Biochemist: The target is a YbaB/EbfC DNA-binding family protein from Actinoallomurus.

Its sequence is: MGKASERQDSPVTGTAADGMVRVSFGADGLIKSVTIAPQAKRLAMGDIADAVLEALSAAQEELLRRVADGRREADQEAAQRLSRELEEINAEYLRQTAVYQQMGAEILKRMDG

The starting antibody Fv, numbered sequentially along each chain, is: VH: QVQLQESGPGLVKPSETLSLTCTVSGFHVGLYSLHWVRQAPGKGLEWLGVIRSNGNTKYNTPFTSRLTISVDTSKNQFSLKLSSVTAADTAVYYCARLFNNYLGHWGQGTLVTVSS VL: EIVLTQSPDFQSVTPKEKVTITCRASQSIDSYLHWYQQKPDQSPKLLIKHAFLLSSGIPSRFSGSGSGTDFTLTINSLEAEDAATYYCQQNIDNRATFGQGTKLEIK

Computed backbone of the complex, before any changes:
Amino acid sequence: MGKASERQDSPVTGTAADGMVRVSFGADGLIKSVTIAPQAKRLAMGDIADAVLEALSAAQEELLRRVADGRREADQEAAQRLSRELEEINAEYLRQTAVYQQMGAEILKRMDG
Amino acid sequence: QVQLQESGPGLVKPSETLSLTCTVSGFHVGLYSLHWVRQAPGKGLEWLGVIRSNGNTKYNTPFTSRLTISVDTSKNQFSLKLSSVTAADTAVYYCARLFNNYLGHWGQGTLVTVSS
Amino acid sequence: EIVLTQSPDFQSVTPKEKVTITCRASQSIDSYLHWYQQKPDQSPKLLIKHAFLLSSGIPSRFSGSGSGTDFTLTINSLEAEDAATYYCQQNIDNRATFGQGTKLEIK
Repeated sequence: MGKASERQDSPVTGTAADGMVRVSFGADGLIKSVTIAPQAKRLAMGDIADAVLEALSAAQEELLRRVADGRREADQEAAQRLSRELEEINAEYLRQTAVYQQMGAEILKRMDG
Repeated sequence: QVQLQESGPGLVKPSETLSLTCTVSGFHVGLYSLHWVRQAPGKGLEWLGVIRSNGNTKYNTPFTSRLTISVDTSKNQFSLKLSSVTAADTAVYYCARLFNNYLGHWGQGTLVTVSS
Repeated sequence: EIVLTQSPDFQSVTPKEKVTITCRASQSIDSYLHWYQQKPDQSPKLLIKHAFLLSSGIPSRFSGSGSGTDFTLTINSLEAEDAATYYCQQNIDNRATFGQGTKLEIK
């Protein structure tokens, strides 16, 4: 289930079979646990195996989604930093241009006089 | 292998009830969220509703008064009933299974025509 | 309710060209946006899940990007068999909301 407030360091989990099967990854990125609820004993062994594969797939997809979000956030921060640096350079250019324009106006004024 | 198959009458008279069944295999119907989606000729996909694994339903707003989705776990089927149909309900009707936020498996669809 | 708006509604393109289709959500859905391809008389086929993950068997010329409200499907070097209608979809509110679709034709 997607959530807007997900944390990058939260355990990554995936579920299948109405939550009866859960797979989680540890902080090291390896599979930490597979949990099968007691209610699942009513399922055939093949159904349980399929649910484990589905839960694993869901966990892998969430991990990949979080990695992509983290890269995007880092790229956005770098782009914002660069944008601020470019704004500073442009502001300095405009200040320098205004000084040259004023110097030019003073020169023209003295030439008249 | 996950499979879904729609079945039901292809022709329904105006004002009557459209009734469709989705028969599934490769999974237990009661363990997943199951959706109905339709597509009128030449038009886009229109979500109708969902029945969740806990039996709760949610319907697209225009259909809340006419739509019923139900499940029969003993037959591994879920069903759609749409009452008081008109020509505007002519469409291909799909059943689909939700997994991890997306609809990964779809039936082949069945055309229902509403006509006198 | 979350509304998905695609652009363009229709695009006629030359083979081998790059095609871009956009989808905008009326509120943030993080990266929980999915893309489907539908050819005439066929069921929709999942192309991309979670904004960027290619579904099994989908050629690498397809890619997706975006997060929040703005999403893009890209076809890098269009093939003739890519002529189809494309839909974006989300389900974070337990409603399988679809965009209105984008029809691609080959010139």

Structural biologist: All the structures and binding effects we discuss are computed predictions, not laboratory measurements.

Biochemist: The first mutant combines VH Tyr32Thr and VH Asn100Met. What do the original residues do?

Structural biologist: VH Tyr32 in CDR-H1 hydrogen-bonds to target Glu54, while VH Asn100 in CDR-H3 rests on target Ala58 and hydrogen-bonds to target Glu61. Predicted binding is greatly reduced, so the starting design remains the incumbent. The mutant has no reliable pose. Losing polar partners for both glutamates is a plausible cause.

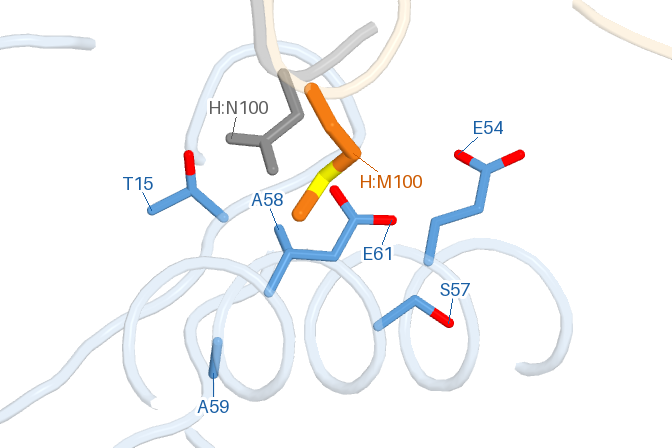
VH Asn100Met laid onto the earlier pose near target Glu54, Ala58 and Glu61, with the old side chain gray, the new one orange and target residues blue. Each close-up shows one of several predicted models, with close polar atoms joined by dashes; only those that persist from model to model count as bonds in the text.

Biochemist: What about VH Asn101Ser?

Structural biologist: This CDR-H3 asparagine makes no lasting contact with the target. Predicted binding is essentially unchanged, and the incumbent stays. Serine does not engage the target either, which probably explains why the swap is tolerated.

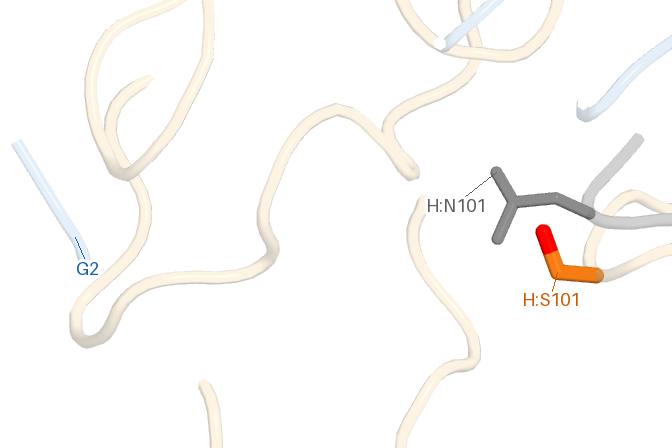
VH Asn101Ser, shown with target Gly2.

Biochemist: And VL Ser31Asp with VL Lys49Arg?

Structural biologist: VL Ser31 in CDR-L1 lies against target Arg65 and hydrogen-bonds to it. VL Lys49, a framework residue, forms a salt bridge with target Glu61. Predicted affinity falls, and neither change is kept. The new charges look complementary to those partners, but the modelled pose is too uncertain to show what goes amiss.

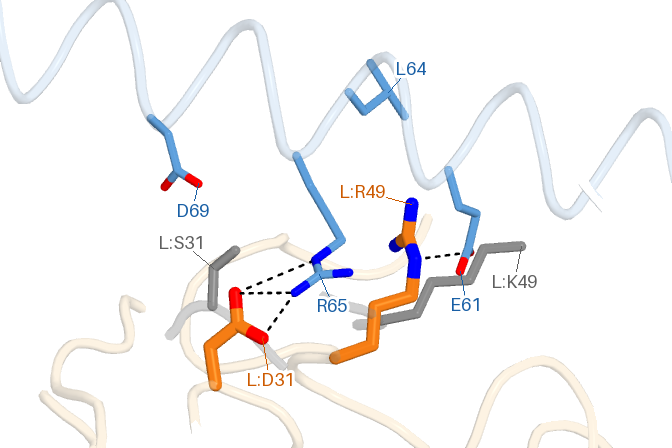
VL Ser31Asp and Lys49Arg with target Glu61, Leu64, Arg65 and Asp69.

Biochemist: How does VH Tyr32Asn fare alongside VH Ser53Tyr?

Structural biologist: VH Tyr32 bonds to target Glu54, and VH Ser53 in CDR-H2 touches and hydrogen-bonds to Asp18 in a target loop. The predicted effect is about neutral, so the incumbent stands. VH Asn32 only grazes target Asp18. VH Tyr53 makes a backbone hydrogen bond to that aspartate and lies against it and target Met20, while VH Arg52 also meets the aspartate. These gains may offset the lost glutamate bond.

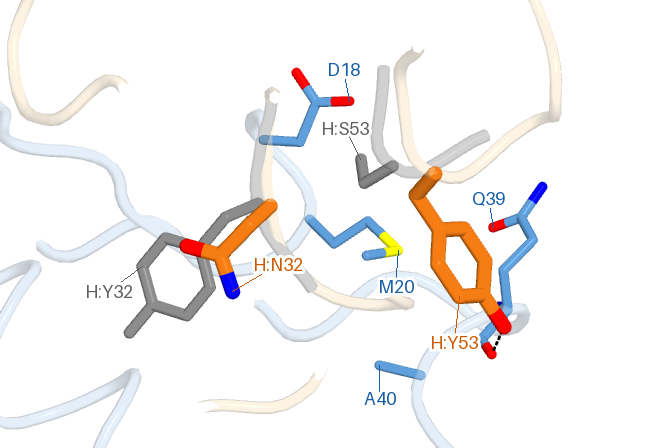
VH Ser53Tyr and Tyr32Asn near target Asp18 and Met20, with the old binder laid onto the new pose.

Biochemist: What happens with VH Ser33Ala and VH Phe99Tyr?

Structural biologist: VH Ser33 in CDR-H1 has no stable contact, and VH Phe99 in CDR-H3 lies on Glu54 and Ala58 of a target helix. Predicted binding is improved, making this mutant the incumbent. VH Tyr99 keeps the packing and adds hydrogen bonds to the backbone of both residues. VH Ala33 brushes target Asp18 and VH Arg52 settles against it, while VH Leu31 loses target Ala17 and VL Ser67 loses target Arg72. The added hydroxyl is an attractive explanation, though the alanine may contribute.

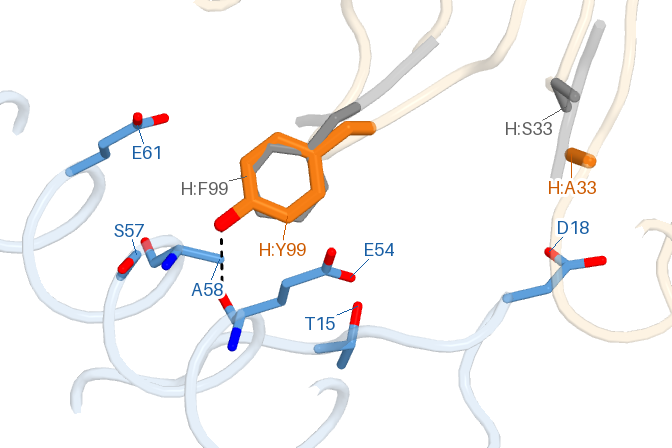
VH Phe99Tyr and Ser33Ala with target Asp18, Glu54 and Ala58.

Biochemist: On that background, what do VH Tyr102Lys and VL Ser31His do?

Structural biologist: VH Tyr102 in CDR-H3 packs against and hydrogen-bonds to target Glu61, as VL Ser31 does with target Arg65. Predicted affinity falls sharply, and the pair is dropped. No dependable pose emerges. Lysine could in principle pair with glutamate, but it may be a poor substitute for the ring's packing, and histidine may fit badly where serine sits.

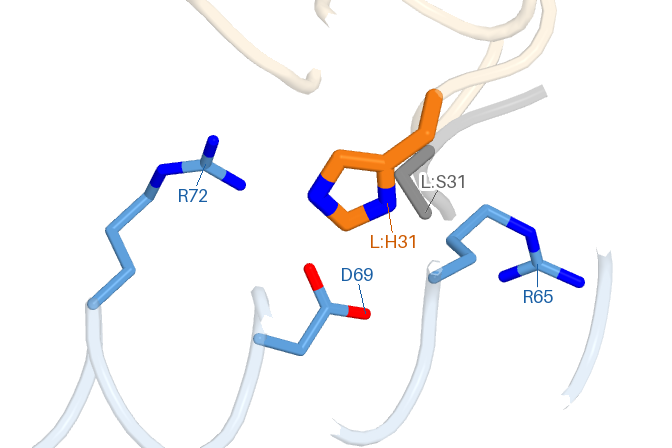
VL Ser31His with target Arg65, Asp69 and Arg72.

Biochemist: Suppose the changes are VH Tyr32Phe and VH Asn100Trp?

Structural biologist: The original residues hydrogen-bond to target Glu54 and Glu61, respectively. This mutant is predicted to bind far worse, so the incumbent holds. Its placement is uncertain, but phenylalanine lacks tyrosine's hydroxyl and tryptophan is much bulkier than asparagine, so both bonds could be lost.

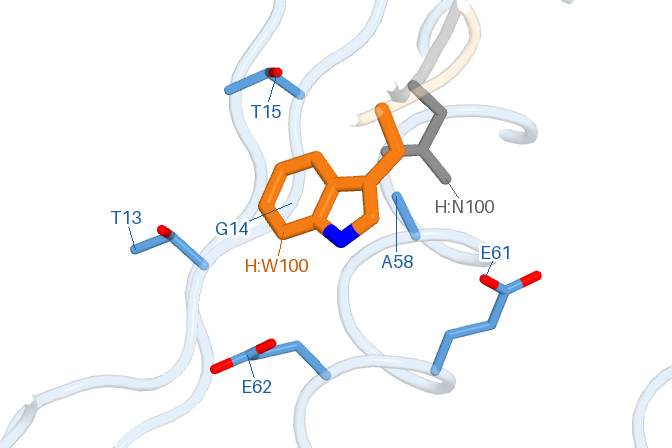
VH Asn100Trp with target Thr15, Ala58, Glu61 and Glu62.

Biochemist: And VH Tyr32Trp by itself?

Structural biologist: In the incumbent, the tyrosine both leans on target Glu54 and hydrogen-bonds to it. The predicted effect is negative, and tyrosine stays. Tryptophan touches target Ala16, Ala17 and Glu54, and VH His28 gains packing against target Asp47, but the bond to the glutamate is gone. Broader contact apparently does not make up for it.

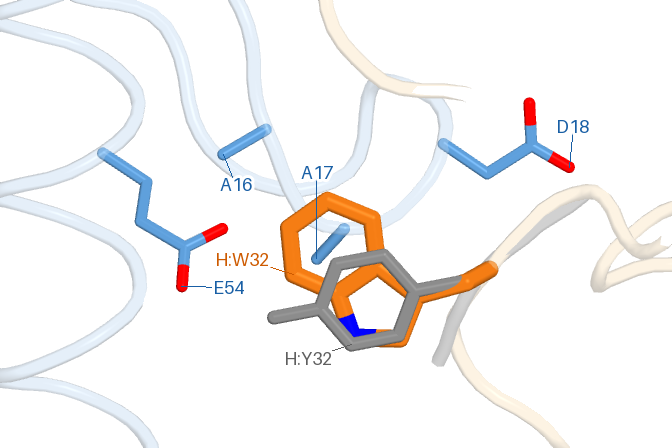
VH Tyr32Trp with target Ala16, Ala17, Asp18 and Glu54.

Biochemist: What does VH Ser53Thr do?

Structural biologist: The serine sits against target Asp18, with both backbone and side-chain hydrogen bonds. Predicted binding is reduced, so the change is left out. Threonine preserves those interactions, and VH Leu31 regains target Ala17. The contacts do not explain this loss.

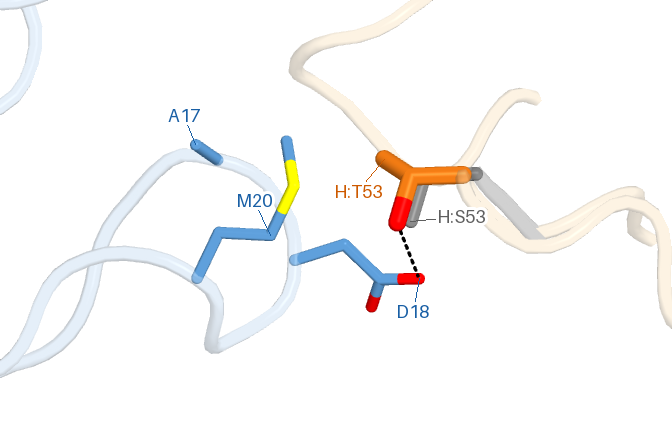
VH Ser53Thr with target Ala17, Asp18 and Met20.

Biochemist: How about VH His28Tyr together with VH Tyr99Phe?

Structural biologist: VH His28 in CDR-H1 hydrogen-bonds to target Asp47, and VH Tyr99 to the backbone of target Glu54 and Ala58. Predicted affinity falls, leaving the incumbent in place. VH Tyr28 rests on target Leu43, VH Phe99 retains the ring's packing, and VH Leu31 picks up target Ala17. Both changed positions lose their hydrogen bonding, so either could be responsible.

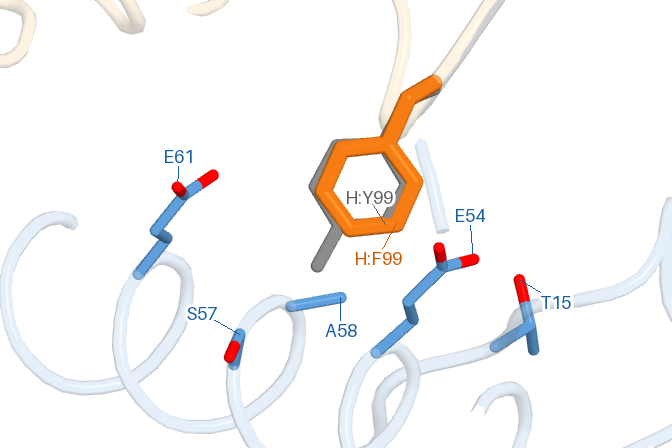
VH Tyr99Phe with target Glu54, Ser57, Ala58 and Glu61.

Biochemist: What is the effect of VL Asn91Tyr?

Structural biologist: This CDR-L3 asparagine has no persistent target contact. The mutant is predicted to bind better and becomes the incumbent. Tyrosine makes no persistent contact either, so the interface offers no direct explanation. The larger ring might steady neighbouring antibody loops, but that is conjecture.

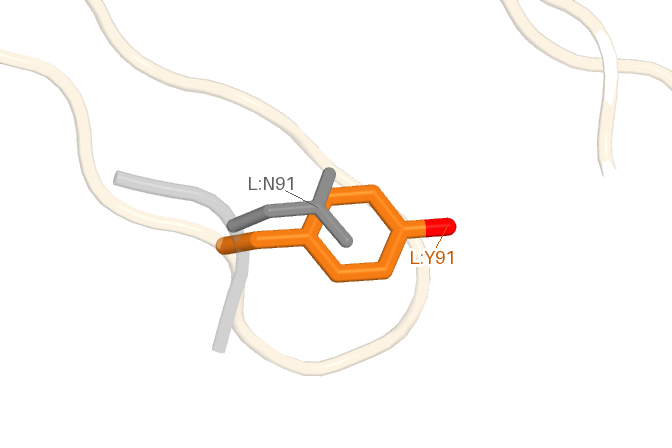
VL Asn91Tyr, with no target residue near enough to be drawn.

Biochemist: And VH Ala33His with VL Phe52Glu?

Structural biologist: VH Ala33 just reaches target Asp18, while VL Phe52 in CDR-L2 covers target Arg65, Ala68 and Asp69. Predicted binding is reduced, and neither change carries forward. VH His33 hydrogen-bonds to target Asp18, but VH Arg52 loses its packing there, and VL Glu52 touches only target Ala68. Lost packing, or an acid placed near target Asp69, may outweigh the new bond.

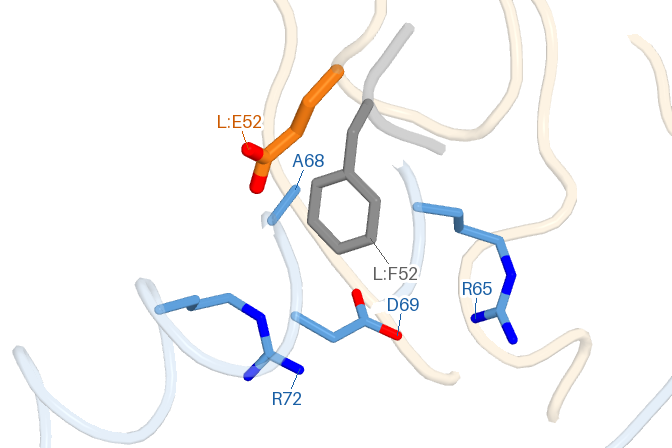
VL Phe52Glu with target Arg65, Ala68, Asp69 and Arg72.

Biochemist: What comes of VH Gly30Ala plus VL Ser31Arg?

Structural biologist: VH Gly30 in CDR-H1 skims target Met20, and VL Ser31 bonds to target Arg65. The predicted effect is strongly negative, so the incumbent stays. VH Ala30 still skims the methionine. VL Arg31 lies on target Arg65 and Ala68 and forms a salt bridge with target Asp69, but the serine's hydrogen bond disappears, and VL His50 shifts from target Arg65 to Glu61. Adjacent arginines may repel, or the VH loop may need glycine's flexibility.

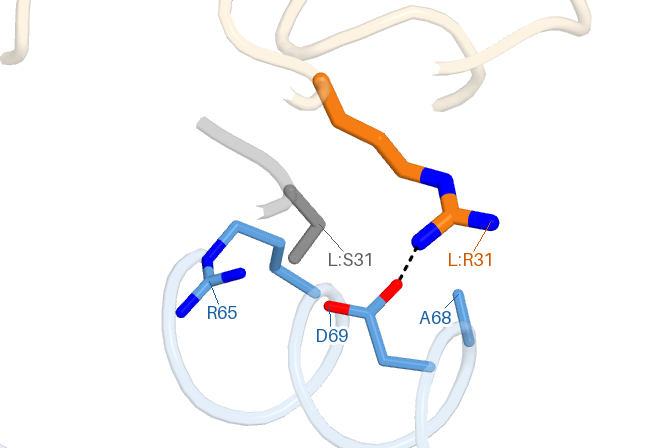
VL Ser31Arg with target Arg65, Ala68 and Asp69.

Biochemist: What if VH Tyr99Phe is paired with VL Ser55Thr?

Structural biologist: VH Tyr99 bonds to the target's helical backbone, whereas VL Ser55 in CDR-L2 has no regular target partner. The mutant is predicted to bind worse and is set aside. VH Phe99 keeps the packing without the bonds, VL Thr55 stays unengaged, and VL His50 gains contact with target Glu61. This again suggests the hydroxyl matters, although its removal still comes with another change.

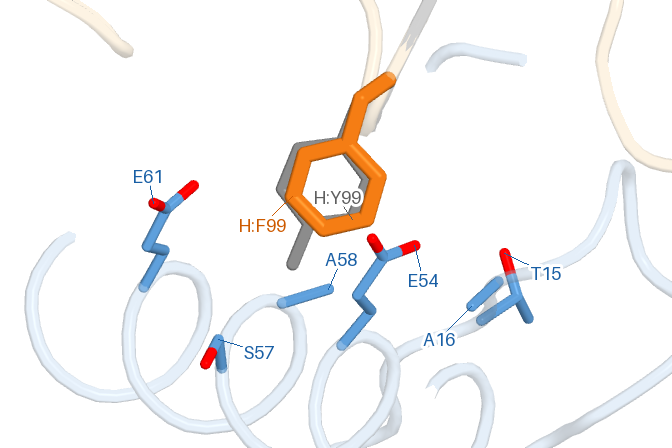
VH Tyr99Phe with target Thr15, Glu54, Ser57 and Ala58.

Biochemist: How do VH Leu31Met and VH Asn101Asp fare?

Structural biologist: VH Leu31 in CDR-H1 contacts target Leu43 and Asp47 and shares a backbone-to-backbone hydrogen bond with target Asp18. VH Asn101 has no lasting contact. Predicted affinity rises, and both changes enter the incumbent. VH Met31 keeps the same partners, VH Asp101 remains unengaged, and framework VL Ser67 gains a hydrogen bond to target Asp69. Flexible methionine may fit more comfortably, or aspartate may influence its loop, but the contacts do not settle it.

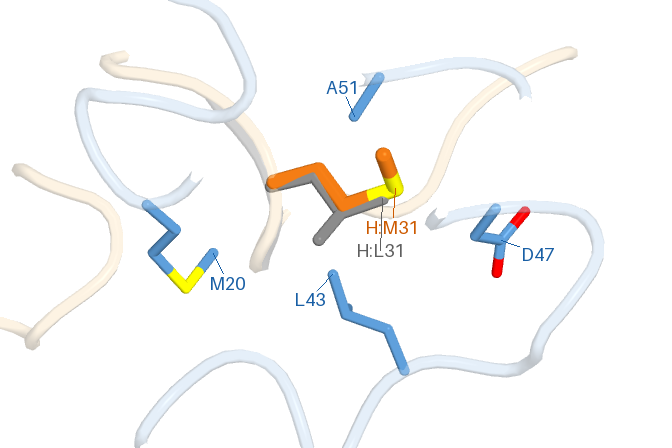
VH Leu31Met with target Met20, Leu43, Asp47 and Ala51.

Biochemist: What about VH Met31Asn with VH Asn100Ser?

Structural biologist: VH Met31 lies on target Leu43 and Asp47, and VH Asn100 engages target Ala58 and Glu61. Predicted binding is greatly reduced, so both originals stay. The pose shifts: VH Asn31 keeps the backbone bond and touches target Met20 and Leu43, while VH Ser100 bonds to target Lys3. VH Tyr32 loses target Glu54, and VH Tyr99 no longer rests on target Ala58. New salt bridges, from VH Arg97 to target Glu54 and VL Lys49 to target Glu87, seem unable to repay the disturbed grip on the helix.

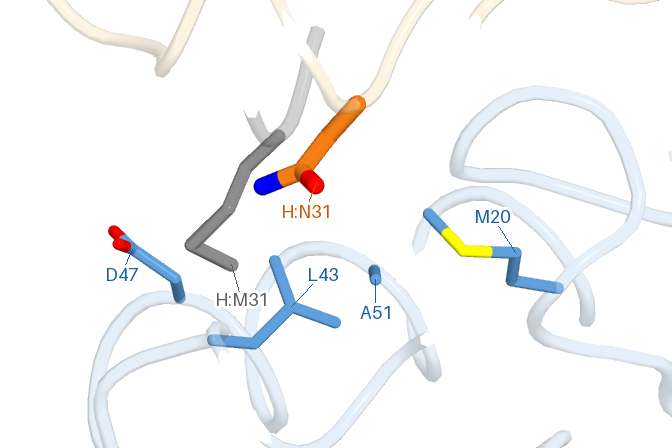
VH Met31Asn with target Met20, Leu43, Asp47 and Ala51.

Biochemist: And VH Tyr32Asn with VH Ala33Asn?

Structural biologist: VH Tyr32 holds target Glu54, and VH Ala33 lightly touches target Asp18. Predicted affinity falls steeply, and the incumbent remains. VH Asn32 has no stable contact, and VH Asn33 only grazes the aspartate. VH Arg97 pairs with target Glu54, while target Asp69 trades VL Phe52 and Ser67 for VL Ser31. Losing the tyrosine probably hurts. Its earlier tolerated replacement comes on a different background and with VH Ser53Tyr, which may compensate.

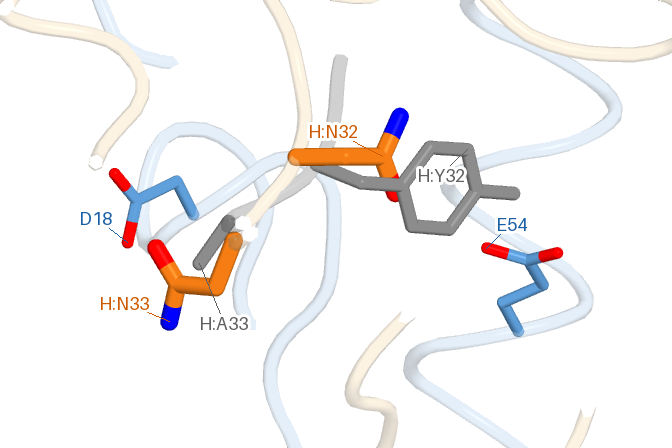
VH Tyr32Asn and Ala33Asn with target Asp18 and Glu54.

Biochemist: Which design is best overall?

Structural biologist: The one carrying VH Leu31Met, Ser33Ala, Phe99Tyr and Asn101Asp, plus VL Asn91Tyr. It is predicted to bind far better than the start, with a confidently modelled interface.

Its sequence is: VH: QVQLQESGPGLVKPSETLSLTCTVSGFHVGMYALHWVRQAPGKGLEWLGVIRSNGNTKYNTPFTSRLTISVDTSKNQFSLKLSSVTAADTAVYYCARLYNDYLGHWGQGTLVTVSS VL: EIVLTQSPDFQSVTPKEKVTITCRASQSIDSYLHWYQQKPDQSPKLLIKHAFLLSSGIPSRFSGSGSGTDFTLTINSLEAEDAATYYCQQYIDNRATFGQGTKLEIK

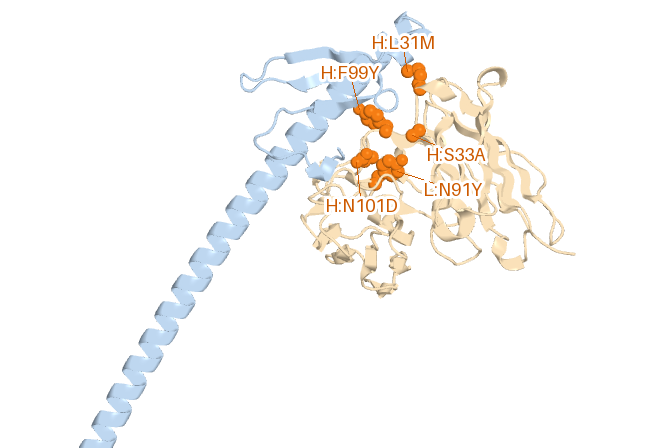
The whole final complex, with the target pale blue, the binder pale orange and side chains that differ from the start as orange spheres.

Biochemist: So what does this target want from a binder?

Structural biologist: The predictions favor side chains that combine packing with hydrogen bonding along the target helix. That means tyrosine at VH 32 for target Glu54, tyrosine at VH 99 for the backbone of target Glu54 and Ala58, and VH Asn100, VH Tyr102 and VL Lys49 around target Glu61. Target Arg65 suits a small polar VL Ser31 amid the rings of VL Tyr32, His50 and Phe52. Target Asp18 is held by VH Ser53, a salt bridge from VH Arg52 and the backbone of VH Met31, whose hydrophobic side chain reaches target Leu43.

They disfavor giving up those hydrogen bonds for bulk or for a seemingly complementary charge. Every mutant altering VH Asn100 or VL Ser31 is predicted to bind worse, although each carries a second change, and VH Tyr32Trp and VH Ser53Thr each reduce predicted binding alone. They also favor tyrosine at VL 91, so positions without direct target contact deserve attention too.